The target is the head to tail adaptor.

Target sequence: MTETERIRAALRISHTDADEEITQTIAAAKADMEAVGIRQQPEMDPLVMFCVELFCKSAFDFGGDKDWYQKRYRMLRDNMATMQKYQEGGVSGV

Starting binder sequence: SRMAKAVALLAEASELAFDIGLKGDDNPEEDKELMKIVKKFLKAAFPNDPKKYEKYKKLAKKAIKDRDFDKAVNTLNQAFVSAFN

Predicted complex (target, then binder):
């Protein structure tokens, strides 16, 4: 299962017509996380995917609740940024 | 993995906390269901650290009692950081 397929399922979208937008939104989430110091991780890191899901639910206004998902995203993102694992890109910086 | 299980429980608890906060209702049964998920999460996060388990349980319970669901969710995020950092 790809990241795009996983996020499409989380958005409860049953077709692939929005997949390019979903893929671009995933990339935007990861770029925003990188901007606050969260380094790239191996594919399908569970916390990264949860954080990306929150970003995407905000971007797509899931359930009409985009402001709540944006707040949840920022709270989780800021907590993740304090973790050494995410500061070092999944590799010890020694 | 324990981390993947903890992420799933964090997501479930956070979603329910925001749902309760969005409704604005004071429903003891929903509060009990939220605390049930919170306890499962904290057991996954701290299986061998009863002091941290009780610390974050008290903080989450207080935030829910105070109807501060932003603080409740942030408490769970901070517990995750403490468990896996």
């Amino acid at each position: 299962m790809t990241e795009t397929e996983r996020i499409r399922a989380a958005l409860r979208i049953s077709h692939t017509d929005a997949d390019e937008e979903i893929t671009q939104t995933i990339a935007a989430a990861k770029a925003d996380m990188e901007a606050v110091g969260i380094r790239q991780q191996p594919e399908m890191d569970p916390l990264v995917m949860f954080c990306v899901e929150l970003f995407c639910k905000s971007a797509f206004d899931f359930g009409g609740d985009k402001d709540w998902y944006q707040k949840r995203y920022r709270m989780l993102r800021d907590n993740m940024a304090t973790m050494q694992k995410y500061q070092e890109g999944g590799v010890s910086g020694v | 993995s324990r981390m993947a299980k903890a992420v799933a429980l964090l997501a479930e608890a956070s979603e329910l906390a925001f749902d309760i906060g969005l409704k604005g209702d004071d429903n003891p049964e929903e509060d009990k269901e939220l605390m049930k998920i919170v306890k499962k999460f904290l057991k996954a996060a701290f299986p061998n650290d009863p002091k941290k388990y009780e610390k974050y349980k008290k903080l989450a319970k207080k935030a829910i009692k105070d109807r501060d669901f932003d603080k409740a969710v942030n408490t769970l995020n901070q517990a995750f950081v403490s468990a896996f950092n």

Every structure and every effect described here was computed from a prediction of the interface, and none was measured.

The first variant carried Phe18Tyr and Phe84Leu, and its predicted affinity decreased sharply. In the starting binder, Phe18 on helix 1 lay against the target's Trp68 and Arg72, while Phe84 on helix 4 only grazed target Met83. The variant could not be placed reliably on the target. Tyrosine's hydroxyl may have been hard to accommodate, but the leucine could also have been responsible.

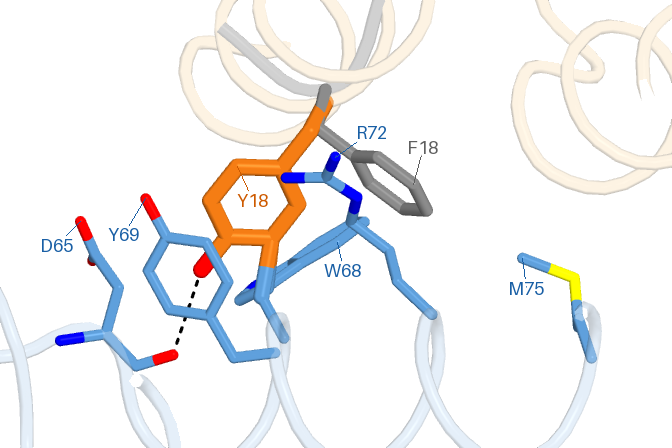
Phe18Tyr near target Asp65, Trp68, Tyr69, Arg72 and Met75, with the old side chain in gray, the new one in orange and target residues in blue. Only one of the repeated predictions is pictured each time, with dashes for its possible hydrogen bonds; the text counts only contacts that most of the models share.

Glu15Ile with Asp70Pro was also predicted to diminish binding greatly. Binder Glu15 had formed a hydrogen bond to target Tyr69 and a salt bridge with Arg72, and binder Asp70 had paired with target Lys71. Neither replacement can make such interactions, and proline may also have disturbed helix 4. No dependable binding position emerged.

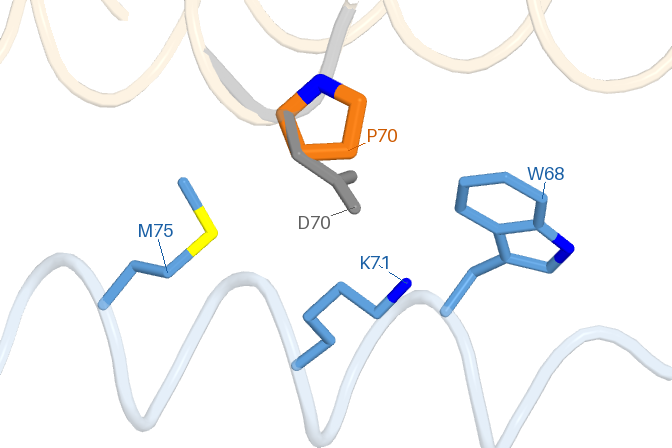
Asp70Pro laid onto the earlier pose, with target Trp68, Lys71 and Met75.

With Met3Glu and Gly21Gln, predicted affinity increased, and this variant became the best design so far. Both positions on helix 1 had offered the target little. Glu3 now formed a salt bridge with target Lys85, despite lying near the like charge of Asp45, and Gln21 made a hydrogen bond to target Trp68. Binder Ser14 gained hydrogen bonds to target Arg72, while Glu15 left Tyr69 and Arg72 for target Lys57. Either new side chain could have contributed.

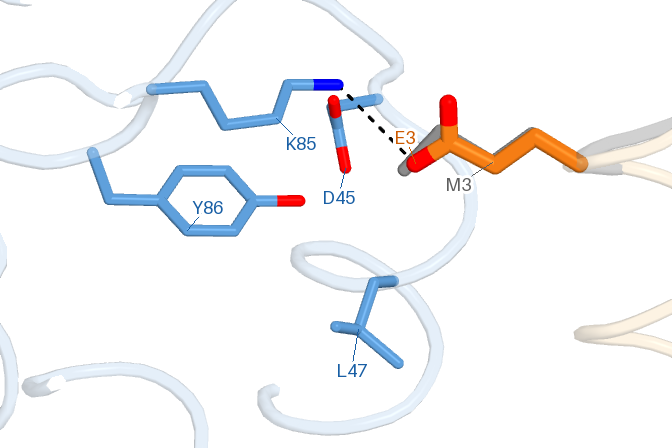
Met3Glu beside target Asp45, Leu47, Lys85 and Tyr86.

Adding Val7Ile and Asn77Ser to that design caused a large decrease in predicted affinity. Binder Val7 had touched target Pro46, Leu47 and Phe50, but the larger isoleucine lost Phe50. On helix 4, Ser77 retained asparagine's contact with target Asn79 and no longer reached Leu76. Packing thus thinned on both helices, leaving it unclear which loss mattered more.

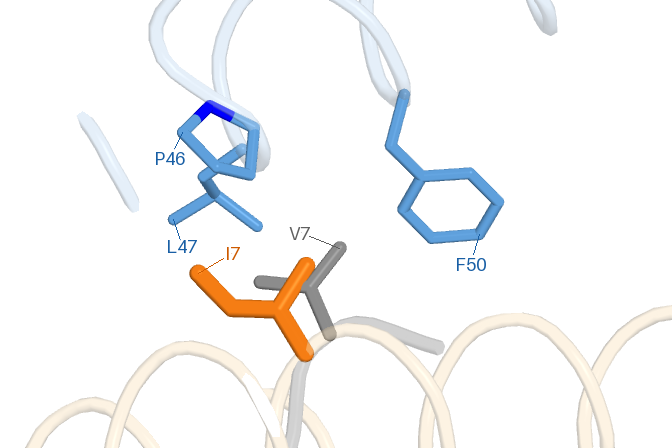
Val7Ile with target Pro46, Leu47 and Phe50.

Ala11Phe and Val73Glu together were predicted to diminish binding. The phenylalanine at binder position 11 met target Phe50, as alanine already had. Glu73 kept valine's contacts with target Arg72 and Met75 and added a salt bridge to the arginine. Binder Glu15 also switched from target Lys57 to Arg72, and Ser14 lost its backbone hydrogen bond there. The new ion pair may simply have competed with existing interactions.

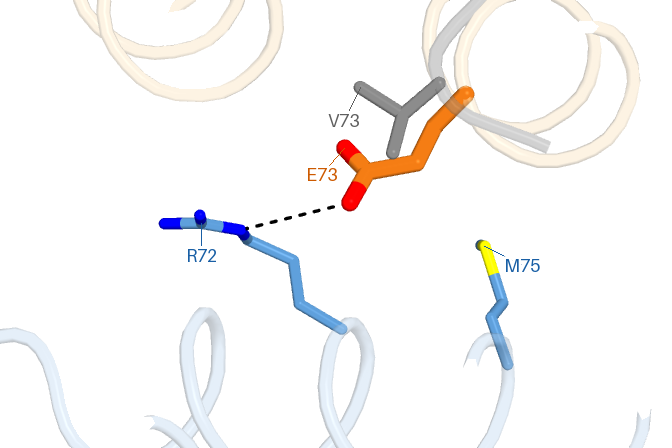
Val73Glu next to target Arg72 and Met75.

Predicted affinity was essentially unchanged by Asp70Tyr with Phe80Ile, so neither was kept. Binder Tyr70 gave up the salt bridge to target Lys71 but spread its ring across Trp68, Lys71 and Met75. The smaller Ile80 stayed on target Leu47 and lost Met83. Helix 1 gained contact with target Pro46 while losing Ser14's hydrogen bonds to Arg72, so gains and losses may have cancelled.

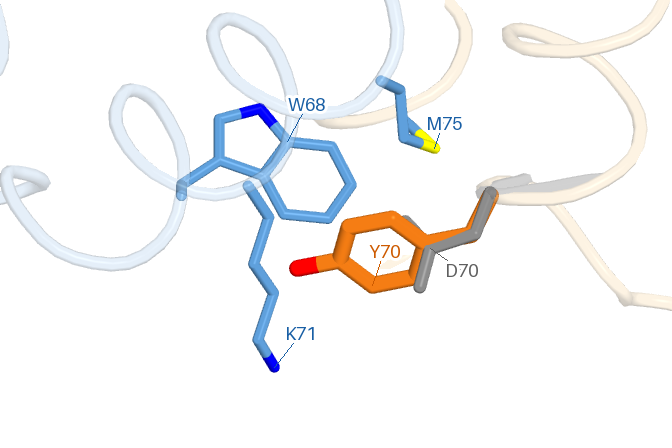
Asp70Tyr among target Trp68, Lys71 and Met75.

The variant with Ser14Asn and Asn77Arg showed a steep decrease in predicted affinity. Binder Ser14 had been hydrogen bonded to target Arg72, and Asn77 had rested against target Leu76 and Asn79. Both replacements were larger, and crowding is a plausible cause, although the modelled complex was too uncertain to show it.

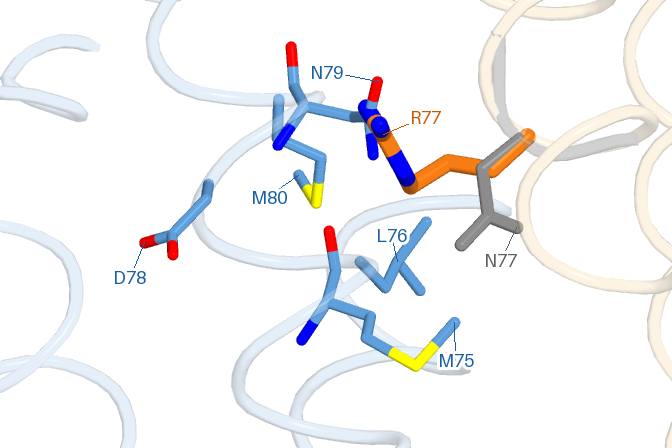
Asn77Arg laid onto the earlier pose, with target Met75, Leu76, Asp78, Asn79 and Met80.

Ala4Arg with Val7Ala was predicted to boost binding, giving a new best design so far. Arg4, like the alanine before it, only brushed target Pro46. Ala7 kept just Leu47 of valine's target partners, and the binder shifted. Its Ala8 settled on target Pro46, Leu10 moved from Phe50 to Leu47, and Glu3 lay against Lys85 without the salt bridge. A smaller residue at position 7 may have let helix 1 seat differently, though the arginine's share was not tested separately.

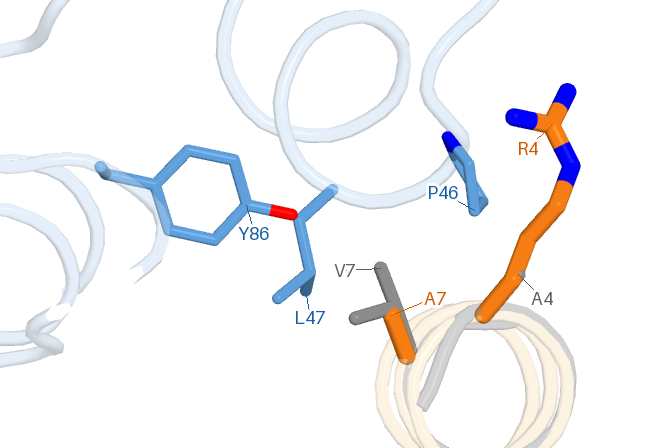
Val7Ala and Ala4Arg, with the old binder laid onto the new pose, near target Pro46, Leu47 and Tyr86.

Predicted affinity decreased greatly when Ala7Ile and Gln21Gly were introduced into the shifted design. Ile7 touched target Pro46 as well as Leu47, but the binder moved again, with Ala8 leaving Pro46 and Leu10 returning to Phe50. Glycine at position 21 gave up the contact with target Trp68. Both variants containing Ile7 fared badly, which suggests that bulk there hindered the fit, although each also carried another substitution.

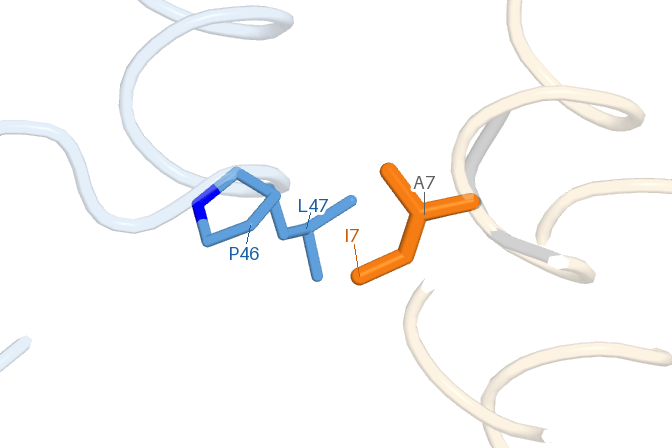
Ala7Ile, with the old binder laid onto the new pose, beside target Pro46 and Leu47.

Phe18Glu and Asn85Gln were predicted to diminish binding severely, and the variant had no reliable placement. In the best design so far, binder Phe18 sat among target Phe50, Leu54, Trp68, Arg72 and Met75, a largely nonpolar pocket that would be expected to suit a carboxylate poorly. Asn85, at the binder's C terminus, had made hydrogen bonds to the backbone of target Thr82 and Gln84, which the longer glutamine may not have matched.

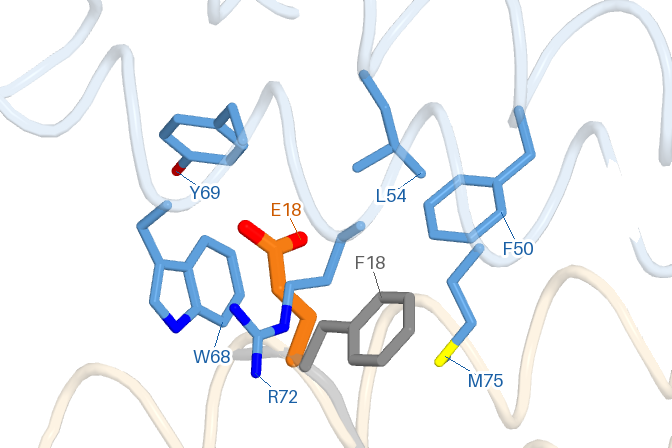
Phe18Glu laid onto the earlier pose, with target Phe50, Leu54, Trp68, Tyr69, Arg72 and Met75.

A large decrease in predicted affinity followed Asn74Ile and Asn85Glu. Binder Ile74 touched target Met75 but could not replace asparagine's hydrogen bond to Asn79. Glu85 lost the backbone hydrogen bonds to target Thr82 and Gln84 along with the contact on Met83, and only skimmed Gln84. These polar anchors probably mattered, since an amide can donate hydrogen bonds in a way that neither replacement can.

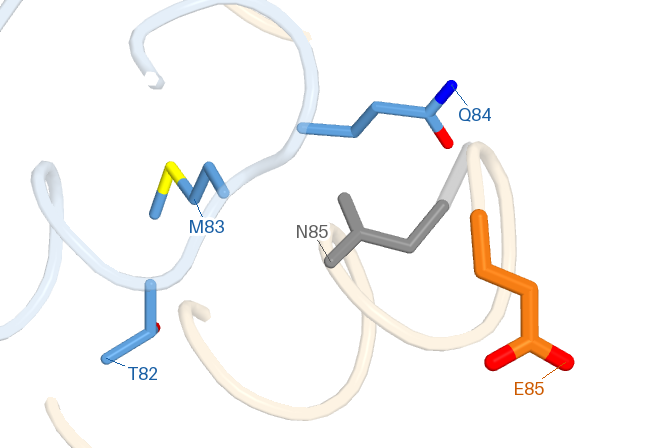
Asn85Glu near target Thr82, Met83 and Gln84.

Combining Ala11Ser with Leu22Arg was predicted to diminish binding strongly. Binder Ala11 had rested on target Pro46 and Leu47, whereas serine lay on Phe50, and the neighbouring Ala8 and Leu10 lost their holds on Pro46 and Leu47. Arg22 formed a salt bridge with target Asp65 and stayed on Trp68, but lost leucine's contact with Tyr69. An exposed ion pair was apparently poor compensation for the nonpolar packing.

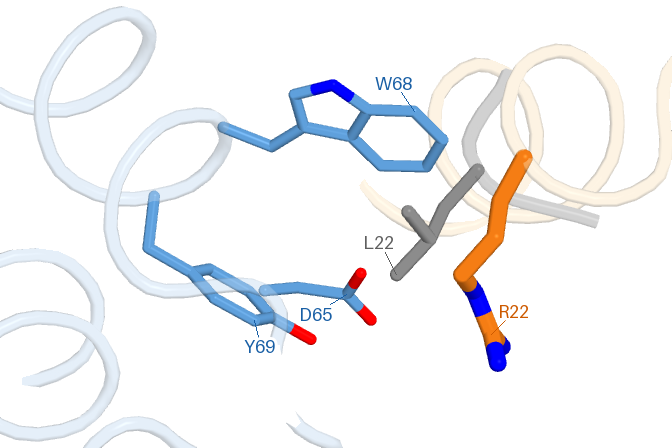
Leu22Arg with target Asp65, Trp68 and Tyr69.

Ala11Leu with Asp70Gln decreased predicted affinity. The binder adopted a different pose, in which Leu11 lay against target Phe50, Leu54 and Arg72, where Phe18 had been, instead of Pro46 and Leu47. Binder Asp70 had been paired with target Arg72 and touching Met75, but glutamine made a hydrogen bond to Thr82 instead. Added bulk at position 11 or the lost charge could have prompted the move.

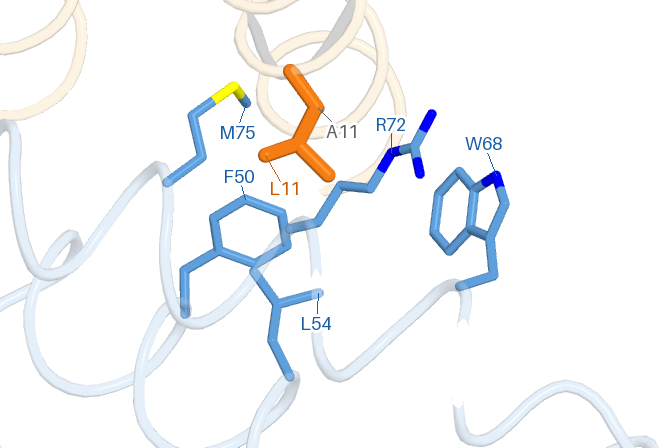
Ala11Leu, with the old binder laid onto the new pose, among target Phe50, Leu54, Trp68, Arg72 and Met75.

For Phe18Leu with Leu22Lys, predicted affinity decreased sharply. The binder shifted, and Leu18 lay outside the pocket, against target Asp65, Trp68 and Tyr69, the former partners of Leu22. Lys22 formed a salt bridge with Asp65 but touched neither aromatic ring. Leucine may have been too small to hold the pocket, and a positive charge at position 22 again failed to make up for lost packing.

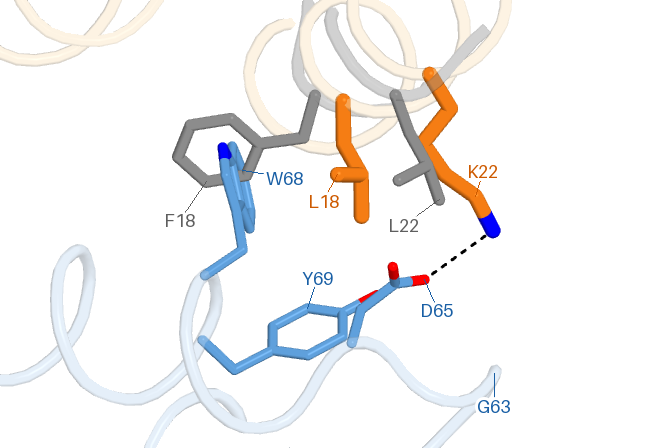
Phe18Leu and Leu22Lys, with the old binder laid onto the new pose, near target Gly63, Asp65, Trp68 and Tyr69.

Leu10Val and Phe18Lys were likewise predicted to diminish binding greatly. Binder Lys18 ended up outside the pocket, forming a salt bridge with target Asp65 and a hydrogen bond to Tyr69. In the shifted pose, Val10 met target Phe50 rather than Leu47, and Ala8 and Ala11 came off Pro46. The new polar contacts seemed worth less than a filled pocket and a well seated helix.

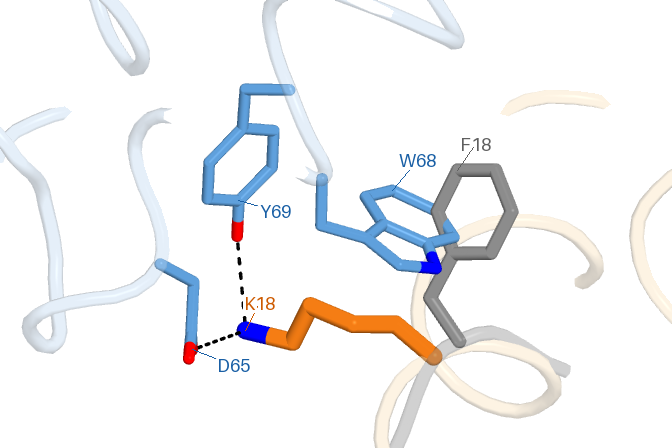
Phe18Lys, with the old binder laid onto the new pose, beside target Asp65, Trp68 and Tyr69.

With Leu10Phe and Phe18Arg, the decrease in predicted affinity was again large, and no trustworthy arrangement of the complex was found. Phenylalanine added bulk where binder Leu10 had met target Leu47. Arginine brought a positive charge to a pocket bordered by the target's own Arg72. Either could have disrupted the fit.

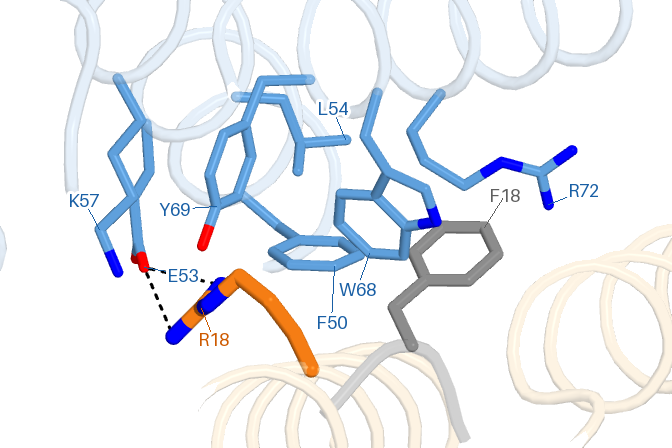
Phe18Arg with target Phe50, Glu53, Leu54, Lys57, Trp68, Tyr69 and Arg72.

Glu15Lys with Asn77Ser increased predicted affinity, and both were carried forward. Binder Glu15 had been lying on target Phe50, close to the like charge of Glu53. Lysine kept the packing and turned that repulsion into a salt bridge, though it was now near target Lys57. Ser77 lost contact with target Met83 but gained a hydrogen bond to Asn79, while binder Asn74 and Val81 picked up target Met75 and Thr82. Asn77Ser had fared badly alongside Val7Ile, so its effect may have depended on the pose, or its partner may have decided each result.

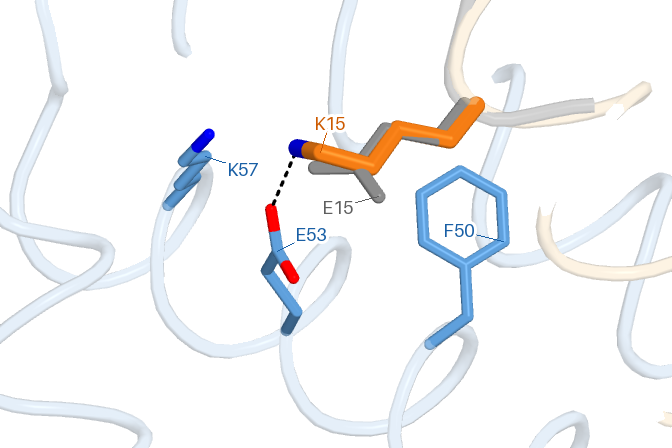
Glu15Lys beside target Phe50, Glu53 and Lys57.

Glu3Asp and Lys15Arg left predicted affinity about the same and were not adopted. The shorter Asp3 hardly reached target Lys85. Arg15 reproduced lysine's contact with target Phe50, its salt bridge to Glu53 and its proximity to Lys57, suggesting that either positive side chain could serve at this binder position.

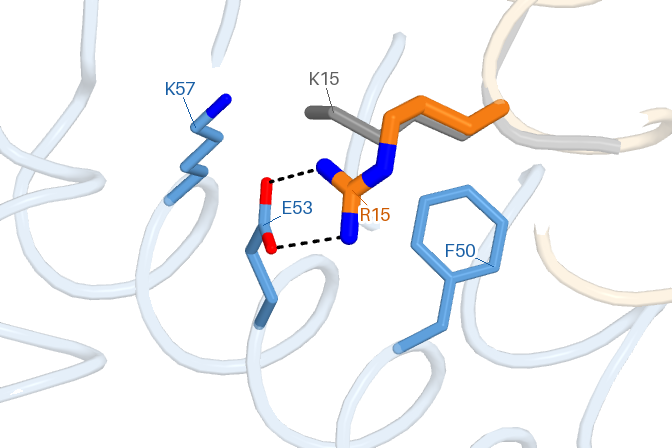
Lys15Arg beside target Phe50, Glu53 and Lys57.

The best design overall carried Met3Glu, Ala4Arg, Val7Ala, Glu15Lys, Gly21Gln and Asn77Ser. Its predicted affinity was far higher than that of the starting binder, and its interface was modelled with confidence, including a salt bridge from binder Arg4 to target Glu43.

Final sequence: SRERKAAALLAEASKLAFDIQLKGDDNPEEDKELMKIVKKFLKAAFPNDPKKYEKYKKLAKKAIKDRDFDKAVNTLSQAFVSAFN

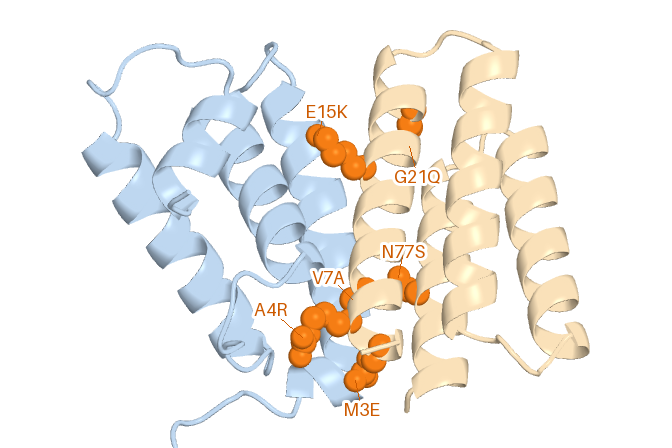
The whole final complex, with the target in pale blue, the binder in pale orange and side chains that differ from the start as orange spheres.

Because substitutions came in pairs, preferences at single positions remain inferences. On helix 1, the predictions favor phenylalanine at binder position 18, filling the target pocket of Phe50, Leu54, Trp68, Arg72 and Met75, with Leu22 and Gln21 nearby on Trp68. They favor alanines at 7, 8 and 11, together with Leu10, over target Pro46 and Leu47. In this pose, position 15 suits lysine or arginine facing target Glu53.

Along helix 4 and the tail, the predictions favor short polar side chains that can donate hydrogen bonds: Asn74 and Ser77 to target Asn79, and Asn85 to the backbone of Thr82 and Gln84. Nonpolar residues at 73, 80 and 81 cover target Met75 and Met83, and Asp70 pairs with target Arg72. The changes to avoid are replacing Phe18, enlarging positions 7 or 11, putting proline at 70, removing the terminal hydrogen bonds, and trading nonpolar packing at 18 or 22 for a salt bridge to target Asp65.